# Editing an antibody Fv against the toxin HicA

The starting design was an antibody Fv modelled against the toxin HicA from Candidatus Paceibacterota. All structures and binding verdicts here were computed, with no experiment behind them.

Target: MTKRAKRVKKLSTSPENIRFEVLDAILLEHGFICRQPSSGSSHYIYYKKKKQITVPYKRPFIKEVYIKRVRELIEDEKK

Starting design: VH: EVKLLESGGGLVKPGGSLKLSCTASGIKVDDYFMSWVRQIPEKRLEWVASIFMSDTTYYPDSVAGRFTISRDNVRNILYLQMSSLRSEDTALYYCAREGLETYWGQGTLVTVSS VL: DIVMTQAAFSNPVTLGTSASISCRSTKSLQRNNRNTFLYWYLQKPGQSPQLLIYQLSNRASGVPNRFSSSGSGTDFTLRISRVEAEDVGVYYCAQNLYVLDTFGGGTKLEIK

The two are predicted to dock like this:
């Protein structure tokens, strides 16, 4: 299994243990563009065509609700 | 092929209002992050409005409260409603589709003069 | 806000030689050691801006490989090898890391 496939699988198997850098990599690899509202913002706006999610930065792990939503956005593409 | 065509520019008195249109083909305006950018002659480019697919909008302080970006998804048109216009709003206004690559229209001229 | 700084004029160049155009930002345009959100545009006389380079070093469709761009998180260079007459115009750098984009003031390419 590739490193890419392992990262995506973590969204399902370990949703409580996803660091921002991992989530960012997954979204960028799936063709999302990312912007922050301003340089001081903790929020990251990811978008791809009609799909959009705003993710609040958090250490050490991103809140699970956003992981679930990203998983849904990516799974819709595979169908 | 992506094509953006701005219209609605013209001469308007200070304090007046004007609504710009950007007609799109090759894309749907509700599928993309869209922006208006203006260029004052012999000056730098300035971003003046943006709208996300979620309909969330952003404006710089220079136009906040005076300009409104919106779109008509049926007619596939992006709008910029401008009010309380000032002489410093005189510029060529471009519509832009944002993405990894950015596409620009040809611009429509707005002149604010007594 | 991020300030993007460019000189108003390049050093004049002879056709067929190389030109370099510099851009500096007040804050890093790199995120997570991955993408650098720097864009280059060319505005030819009488035309709208057209994209040359996106995300630091990727050429837009139809842009010849004699255009290249490199840089760090705050200092960037557009290089044009074998300058042609059609390259005349104003070159803008811009950042797309934040929603409210800022543009450099533009650098006019001069040919002797």
């Amino acid at each position: 299994m590739t490193k890419r496939a392992k990262r995506v699988k973590k969204l399902s198997t370990s949703p409580e243990n996803i660091r921002f850098e991992v989530l960012d990599a997954i979204l960028l690899e799936h063709g999302f563009i990312c912007r922050q509202p301003s340089s001081g913002s903790s929020h990251y706006i990811y978008y791809k065509k009609k799909k959009q999610i705003t993710v609040p930065y958090k250490r050490p792990f991103i809140k699970e609700v956003y992981i679930k939503r990203v998983r849904e956005l990516i799974e819709d593409e595979k169908k | 092929e992506v094509k953006l065509l701005e219209s609605g520019g013209g001469l308007v008195k200070p304090g007046g209002s004007l609504k710009l249109s950007c007609t799109a083909s090759g894309i749907k305006v509700d599928d993309y992050f869209m922006s208006w950018v203006r260029q004052i002659p012999e000056k730098r480019l300035e971003w003046v409005a943006s709208i996300f697919m979620s309909d969330t909008t952003y404006y710089p302080d220079s136009v906040a409260g005076r300009f409104t970006i919106s779109r008509d998804n049926v007619r596939n048109i992006l709008y910029l409603q401008m009010s309380s216009l000032r002489s410093e709003d005189t510029a060529l206004y471009y519509c832009a589709r944002e993405g990894l690559e950015t596409y620009w229209g040809q611009g429509t001229l707005v002149t604010v003069s007594s | 806000d991020i300030v993007m700084t460019q000189a108003a004029f390049s050093n004049p160049v002879t056709l067929g030689t190389s030109a370099s155009i510099s851009c500096r930002s007040t804050k890093s345009l790199q995120r997570n050691n991955r993408n650098t959100f720097l864009y280059w545009y060319l505005q030819k006389p009488g035309q709208s801006p057209q994209l040359l380079i996106y995300q630091l070093s990727n050429r837009a469709s139809g842009v010849p490989n004699r255009f290249s761009s490199s840089g760090s998180g705050t200092d960037f260079t557009l290089r044009i090898s074998r300058v042609e007459a059609e390259d005349v115009g104003v070159y803008y750098c811009a950042q797309n890391l934040y929603v409210l984009d800022t543009f450099g003031g533009g650098t006019k390419l001069e040919i002797k």

Residues are numbered sequentially along each chain, not by an antibody scheme. The light chain's CDR-L3 lay along target R35 to S39, pairing backbone to backbone with Q36, while CDR-L1 reached the helix carrying target D24. Heavy-chain aromatics rested on target I45 and Y47, and heavy E98 and light D101 both formed salt bridges with target R35.

Each step edited the parent, meaning the best design so far.

## Step 1: light N96H and light Y98T

In CDR-L3, light N96 lay against target R35, while light Y98 hydrogen-bonded to R35 through the backbone and touched Q36, S38 and S39. The variant was predicted to bind more tightly and became the parent.

H96 still met R35, and T98 kept everything but the S39 contact, suggesting that a large ring was unnecessary there. Heavy D30 also gained a salt bridge to target K50. Neither edit could be credited separately.

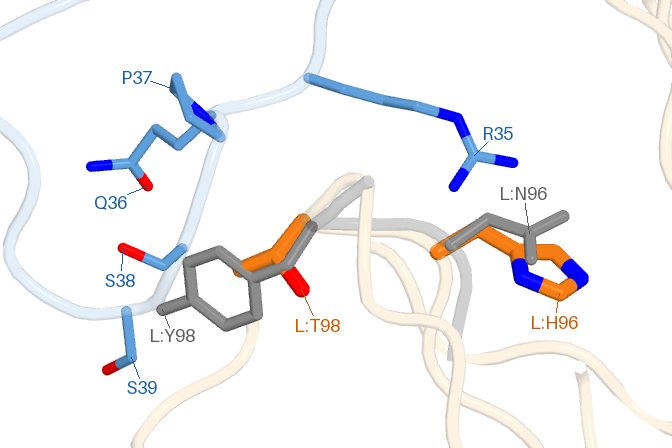
Light Y98T and N96H beside target R35 to S39, with old side chains gray, new ones orange and target residues blue. Throughout, dashed lines are the polar contacts of just the one model drawn; the text counts only contacts that most of the models share.

## Step 2: heavy D31L and light D101G

Heavy D31 in CDR-H1 formed a salt bridge with target K50, as light D101 in CDR-L3 did with target R35. The modelled complex was looser than the parent's, so both edits were dropped.

L31 merely rested against K50, and G101 made no lasting contact. The salt bridges from heavy D30 and E98 vanished too. Stripping polar partners from two positive target residues probably accounted for the loss.

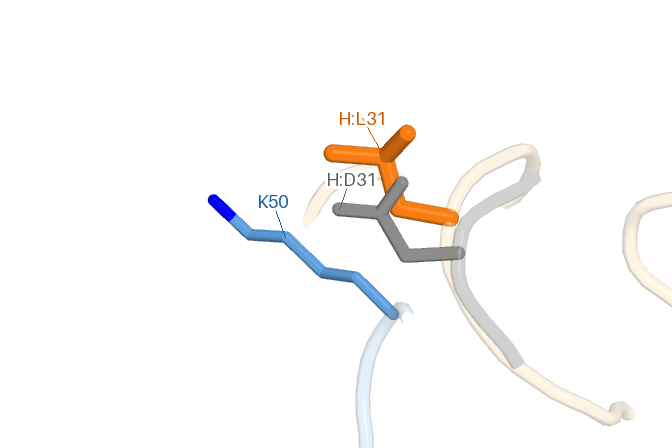
Heavy D31L near target K50, with the old binder laid onto the new pose.

## Step 3: heavy F33W and light L100F

Heavy F33 in CDR-H1 sat against target R35 and Y47, and light L100 in CDR-L3 touched target S38. The prediction was that the pair destabilized binding, and the parent stayed.

W33 kept the same partners, while light F100 met target P37 instead of S38. Heavy Y58 lost P37 and heavy E98 lost Y47, so the larger rings may have displaced their neighbours.

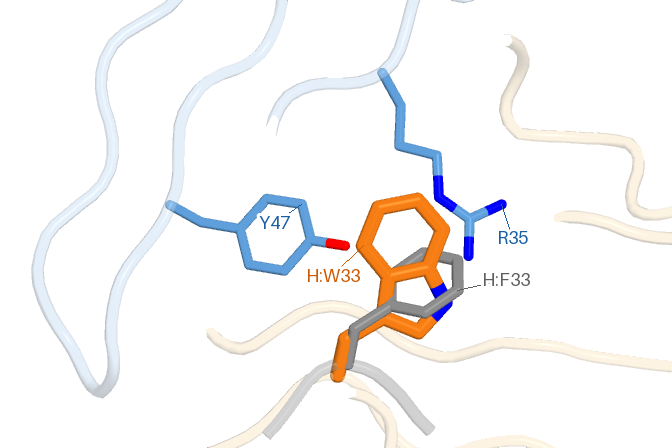
Heavy F33W beside target R35 and Y47.

## Step 4: light H96F

Light H96 lay against target R35. With phenylalanine there, the binder's computed hold loosened, and the edit was discarded.

F96 still touched R35, but heavy Y58 lost target P37. Histidine is smaller and can accept a hydrogen bond, which may suit this arginine better than a wholly nonpolar ring.

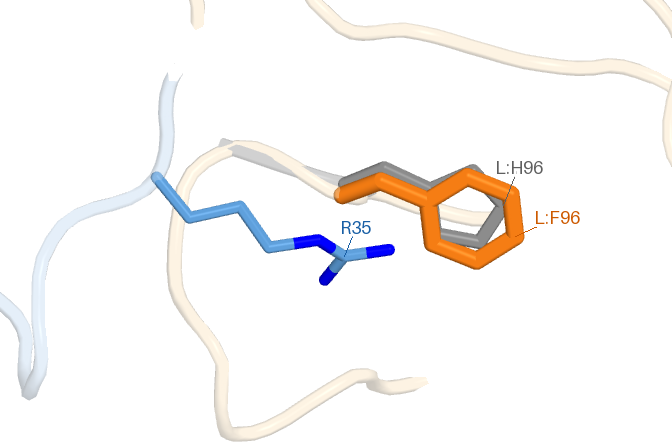
Light H96F beside target R35.

## Step 5: light T36K

Light T36 in CDR-L1 had no lasting contact with the target. With lysine in its place, predicted affinity rose, and this variant became the parent.

K36 made no lasting contact either. Neighbouring light N35 gained a hydrogen bond to target D24 and heavy L100 met target I33, while heavy E98 lost Y47. The effect was presumably indirect, perhaps through loop shape or attraction to the target's acidic helix, but the contacts did not settle it.

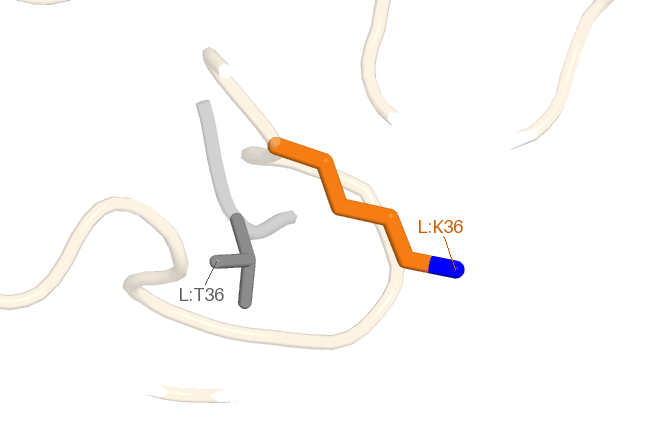
Light T36K, with no target residue close enough to be drawn.

## Step 6: heavy L100P and light V99L

Heavy L100 in CDR-H3 touched target I33. Light V99 in CDR-L3 lay against target R35 and P37 and paired with the Q36 backbone. With both edits, the target was expected to find the binder a looser partner, so neither was kept.

Both new residues retained those contacts, but light N35 lost its bond to target D24. Proline may have constrained CDR-H3 unfavourably, though the contacts offered no clear cause.

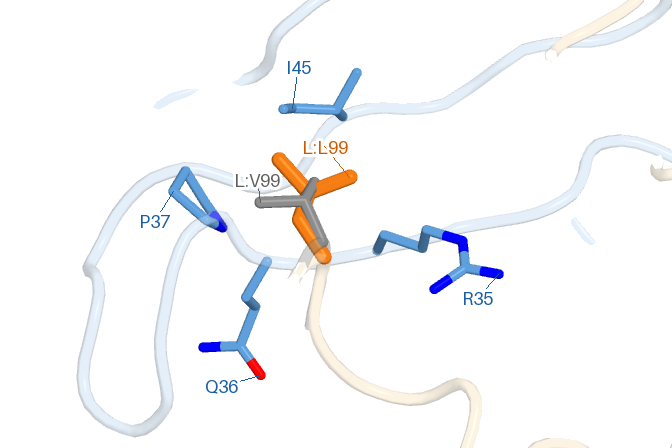
Light V99L among target R35, Q36, P37 and I45.

## Step 7: heavy F52L and light H96E

Heavy F52 in CDR-H2 covered target I45, Y47 and Q52, and light H96 by now hydrogen-bonded to target R35. The variant was predicted to bind less tightly and was set aside.

E96 formed a salt bridge with R35, but L52 no longer reached Y47. The lost aromatic contact may have outweighed the new charge pair, or a third acid around R35 may have been too many.

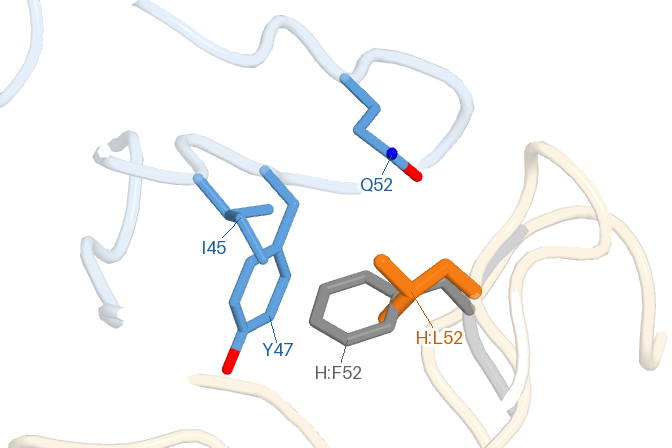
Heavy F52L beside target I45, Y47 and Q52.

## Step 8: heavy L100F and light D101T

Heavy L100 rested on target I33, and light D101 held its salt bridge to target R35. The modelled complex was tighter, making this variant the parent.

Heavy F100 stayed on I33, plausibly covering more of that hydrophobic side chain. T101 hydrogen-bonded to R35, and light V99 added a backbone bond to it. The edits shared the credit, but light 101 evidently did not need a charge. Unlike the earlier glycine, threonine still offered a polar partner.

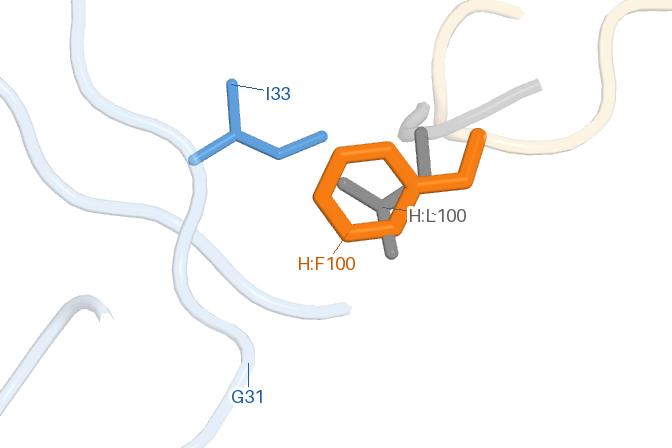
Heavy L100F beside target G31 and I33.

## Step 9: heavy F100H and light H96F

Heavy F100 lay on target I33, while light H96 touched and hydrogen-bonded to target R35. Together, the edits were computed to destabilize binding, and both were dropped.

H100 kept I33, and F96 bonded to R35 through the backbone. Heavy F33 lost R35, and heavy D30 lost its bridge to target K50. This echoed step 4, although a more polar ring on I33 may also have contributed.

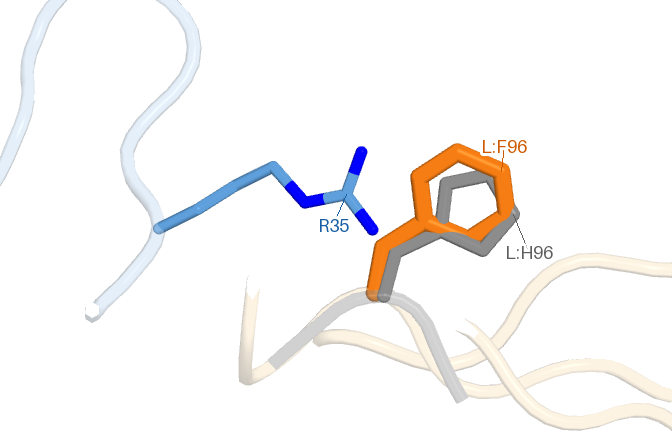
Light H96F next to target R35.

## Step 10: heavy F52R and light R34A

Heavy F52 covered target I45, Y47 and Q52. Light R34 in CDR-L1 touched target A25 and formed a salt bridge with E29, despite lying near the like-charged R7. With both edits, the predicted hold loosened greatly, and the parent stayed.

R52 kept I45 and hydrogen-bonded to target Q52 and T54, but lost Y47, as leucine had. A34 only grazed target L28. Giving up an aromatic contact and a salt bridge together probably explained the large drop.

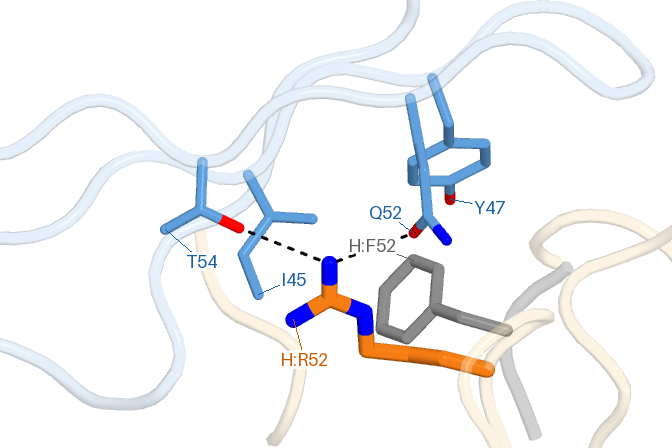
Heavy F52R among target I45, Y47, Q52 and T54.

## Step 11: light N35V

Light N35 in CDR-L1 hydrogen-bonded to target D24. With valine there, computed affinity fell, so the edit was discarded.

V35 leaned on target L28 instead. Light R31 gained a salt bridge to D24 but lost its bond to target Q36. The hydrophobic contact apparently did not repay the disturbed hydrogen bonds.

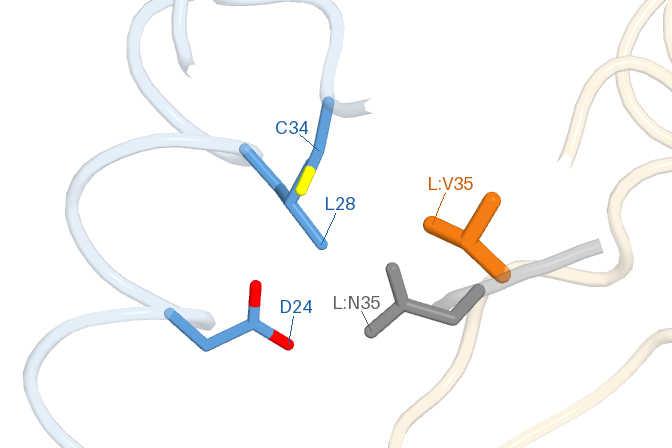
Light N35V near target D24, L28 and C34.

## Step 12: light N33S

Light N33 in CDR-L1 made no lasting target contact. With serine there, the binder was expected to be an essentially unchanged partner, and the parent was retained.

S33 also stayed clear of the target, which likely explained why exchanging small polar residues mattered little.

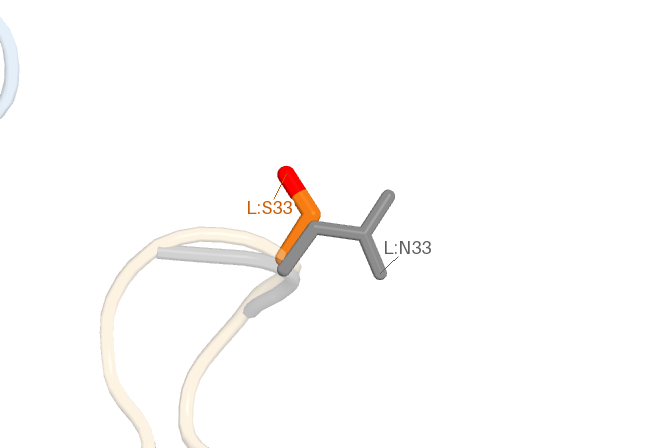
Light N33S, with no target residue near enough to be drawn.

## Step 13: heavy E98N and light R31K

Heavy E98 in CDR-H3 formed a salt bridge with target R35. Light R31 in CDR-L1 hydrogen-bonded to target Q36 and lay against Y44. The variant was predicted to bind less tightly and was not kept.

N98 and K31 only brushed those partners. Asparagine lacks glutamate's charge and reach, and lysine lacks arginine's flat, hydrogen-bonding tip, so either could have caused the loss.

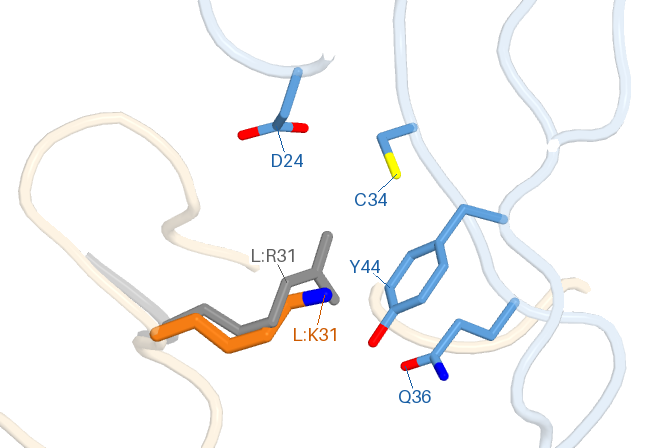
Light R31K near target D24, C34, Q36 and Y44.

## Step 14: heavy S54D and heavy E98R

Heavy S54 in CDR-H2 made backbone and side-chain hydrogen bonds with target Q52, while heavy E98 paired with target R35. The modelled complex was looser, and both edits were dropped.

D54 preserved the Q52 bonds, but R98 placed a positive charge beside R35, which also lost its backbone bond with light V99. Replacing attraction with repulsion was the likelier cause.

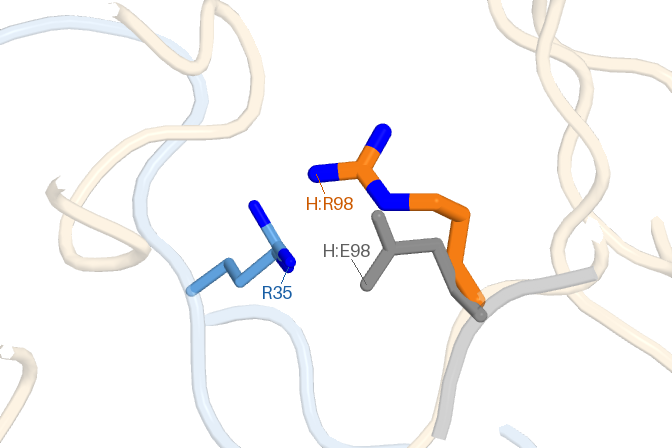
Heavy E98R beside target R35.

## Step 15: heavy F100Y

Heavy F100 rested on target I33. The edit was computed to be about neutral for binding, so the parent stayed.

Y100 kept the I33 contact, suggesting that the ring did the work and the hydroxyl added little.

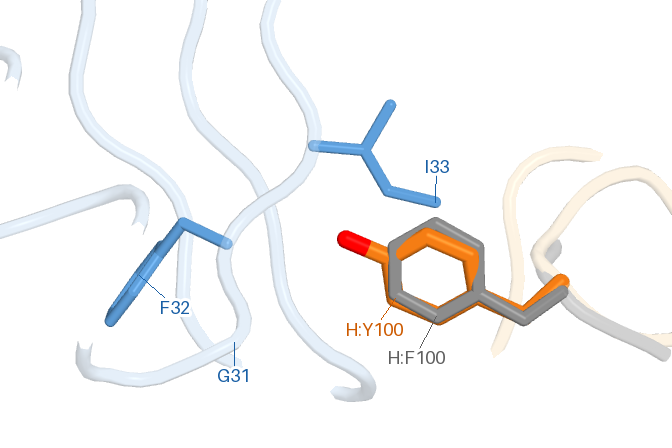
Heavy F100Y beside target G31, F32 and I33.

## The final design

The best design came from step 8 and carried heavy L100F with light T36K, N96H, Y98T and D101T. It was predicted to bind far better than the start, with a confidently modelled interface.

Final design: VH: EVKLLESGGGLVKPGGSLKLSCTASGIKVDDYFMSWVRQIPEKRLEWVASIFMSDTTYYPDSVAGRFTISRDNVRNILYLQMSSLRSEDTALYYCAREGFETYWGQGTLVTVSS VL: DIVMTQAAFSNPVTLGTSASISCRSTKSLQRNNRNKFLYWYLQKPGQSPQLLIYQLSNRASGVPNRFSSSGSGTDFTLRISRVEAEDVGVYYCAQHLTVLTTFGGGTKLEIK

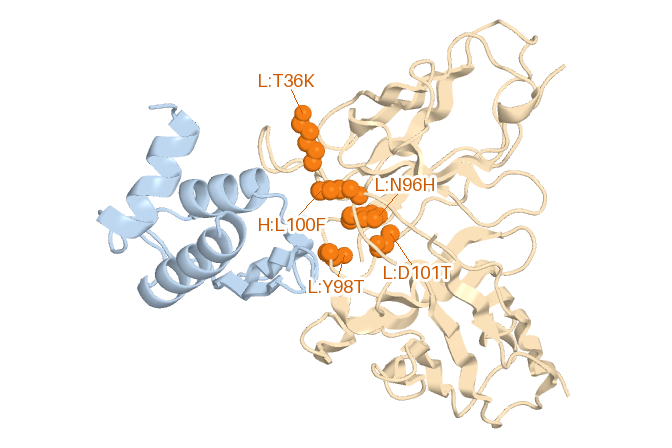
The final complex, with the target pale blue, the binder pale orange and side chains that differ from the start as orange spheres.

## What HicA wants from a binder

The predictions favored surrounding target R35 with an acid at heavy 98, histidine at light 96 and a small hydrogen-bonding residue at light 101, while CDR-L3 paired with the Q36 backbone. They favored phenylalanine at heavy 33 and 52 against target Y47, and phenylalanine or tyrosine at heavy 100 over target I33.

Around that core, the favored design placed acids at heavy 30 and 31 near target K50, arginines at light 31 and 34 for target Q36 and E29, and asparagine at light 35 for target D24. Lysine at light 36 helped without a lasting contact.

The predictions argued against phenylalanine at light 96 and valine at light 35. With less certainty, because these came in paired edits, they also discouraged positive charge beside target R35, losing the ring at heavy 52, and larger rings at heavy 33 and light 100.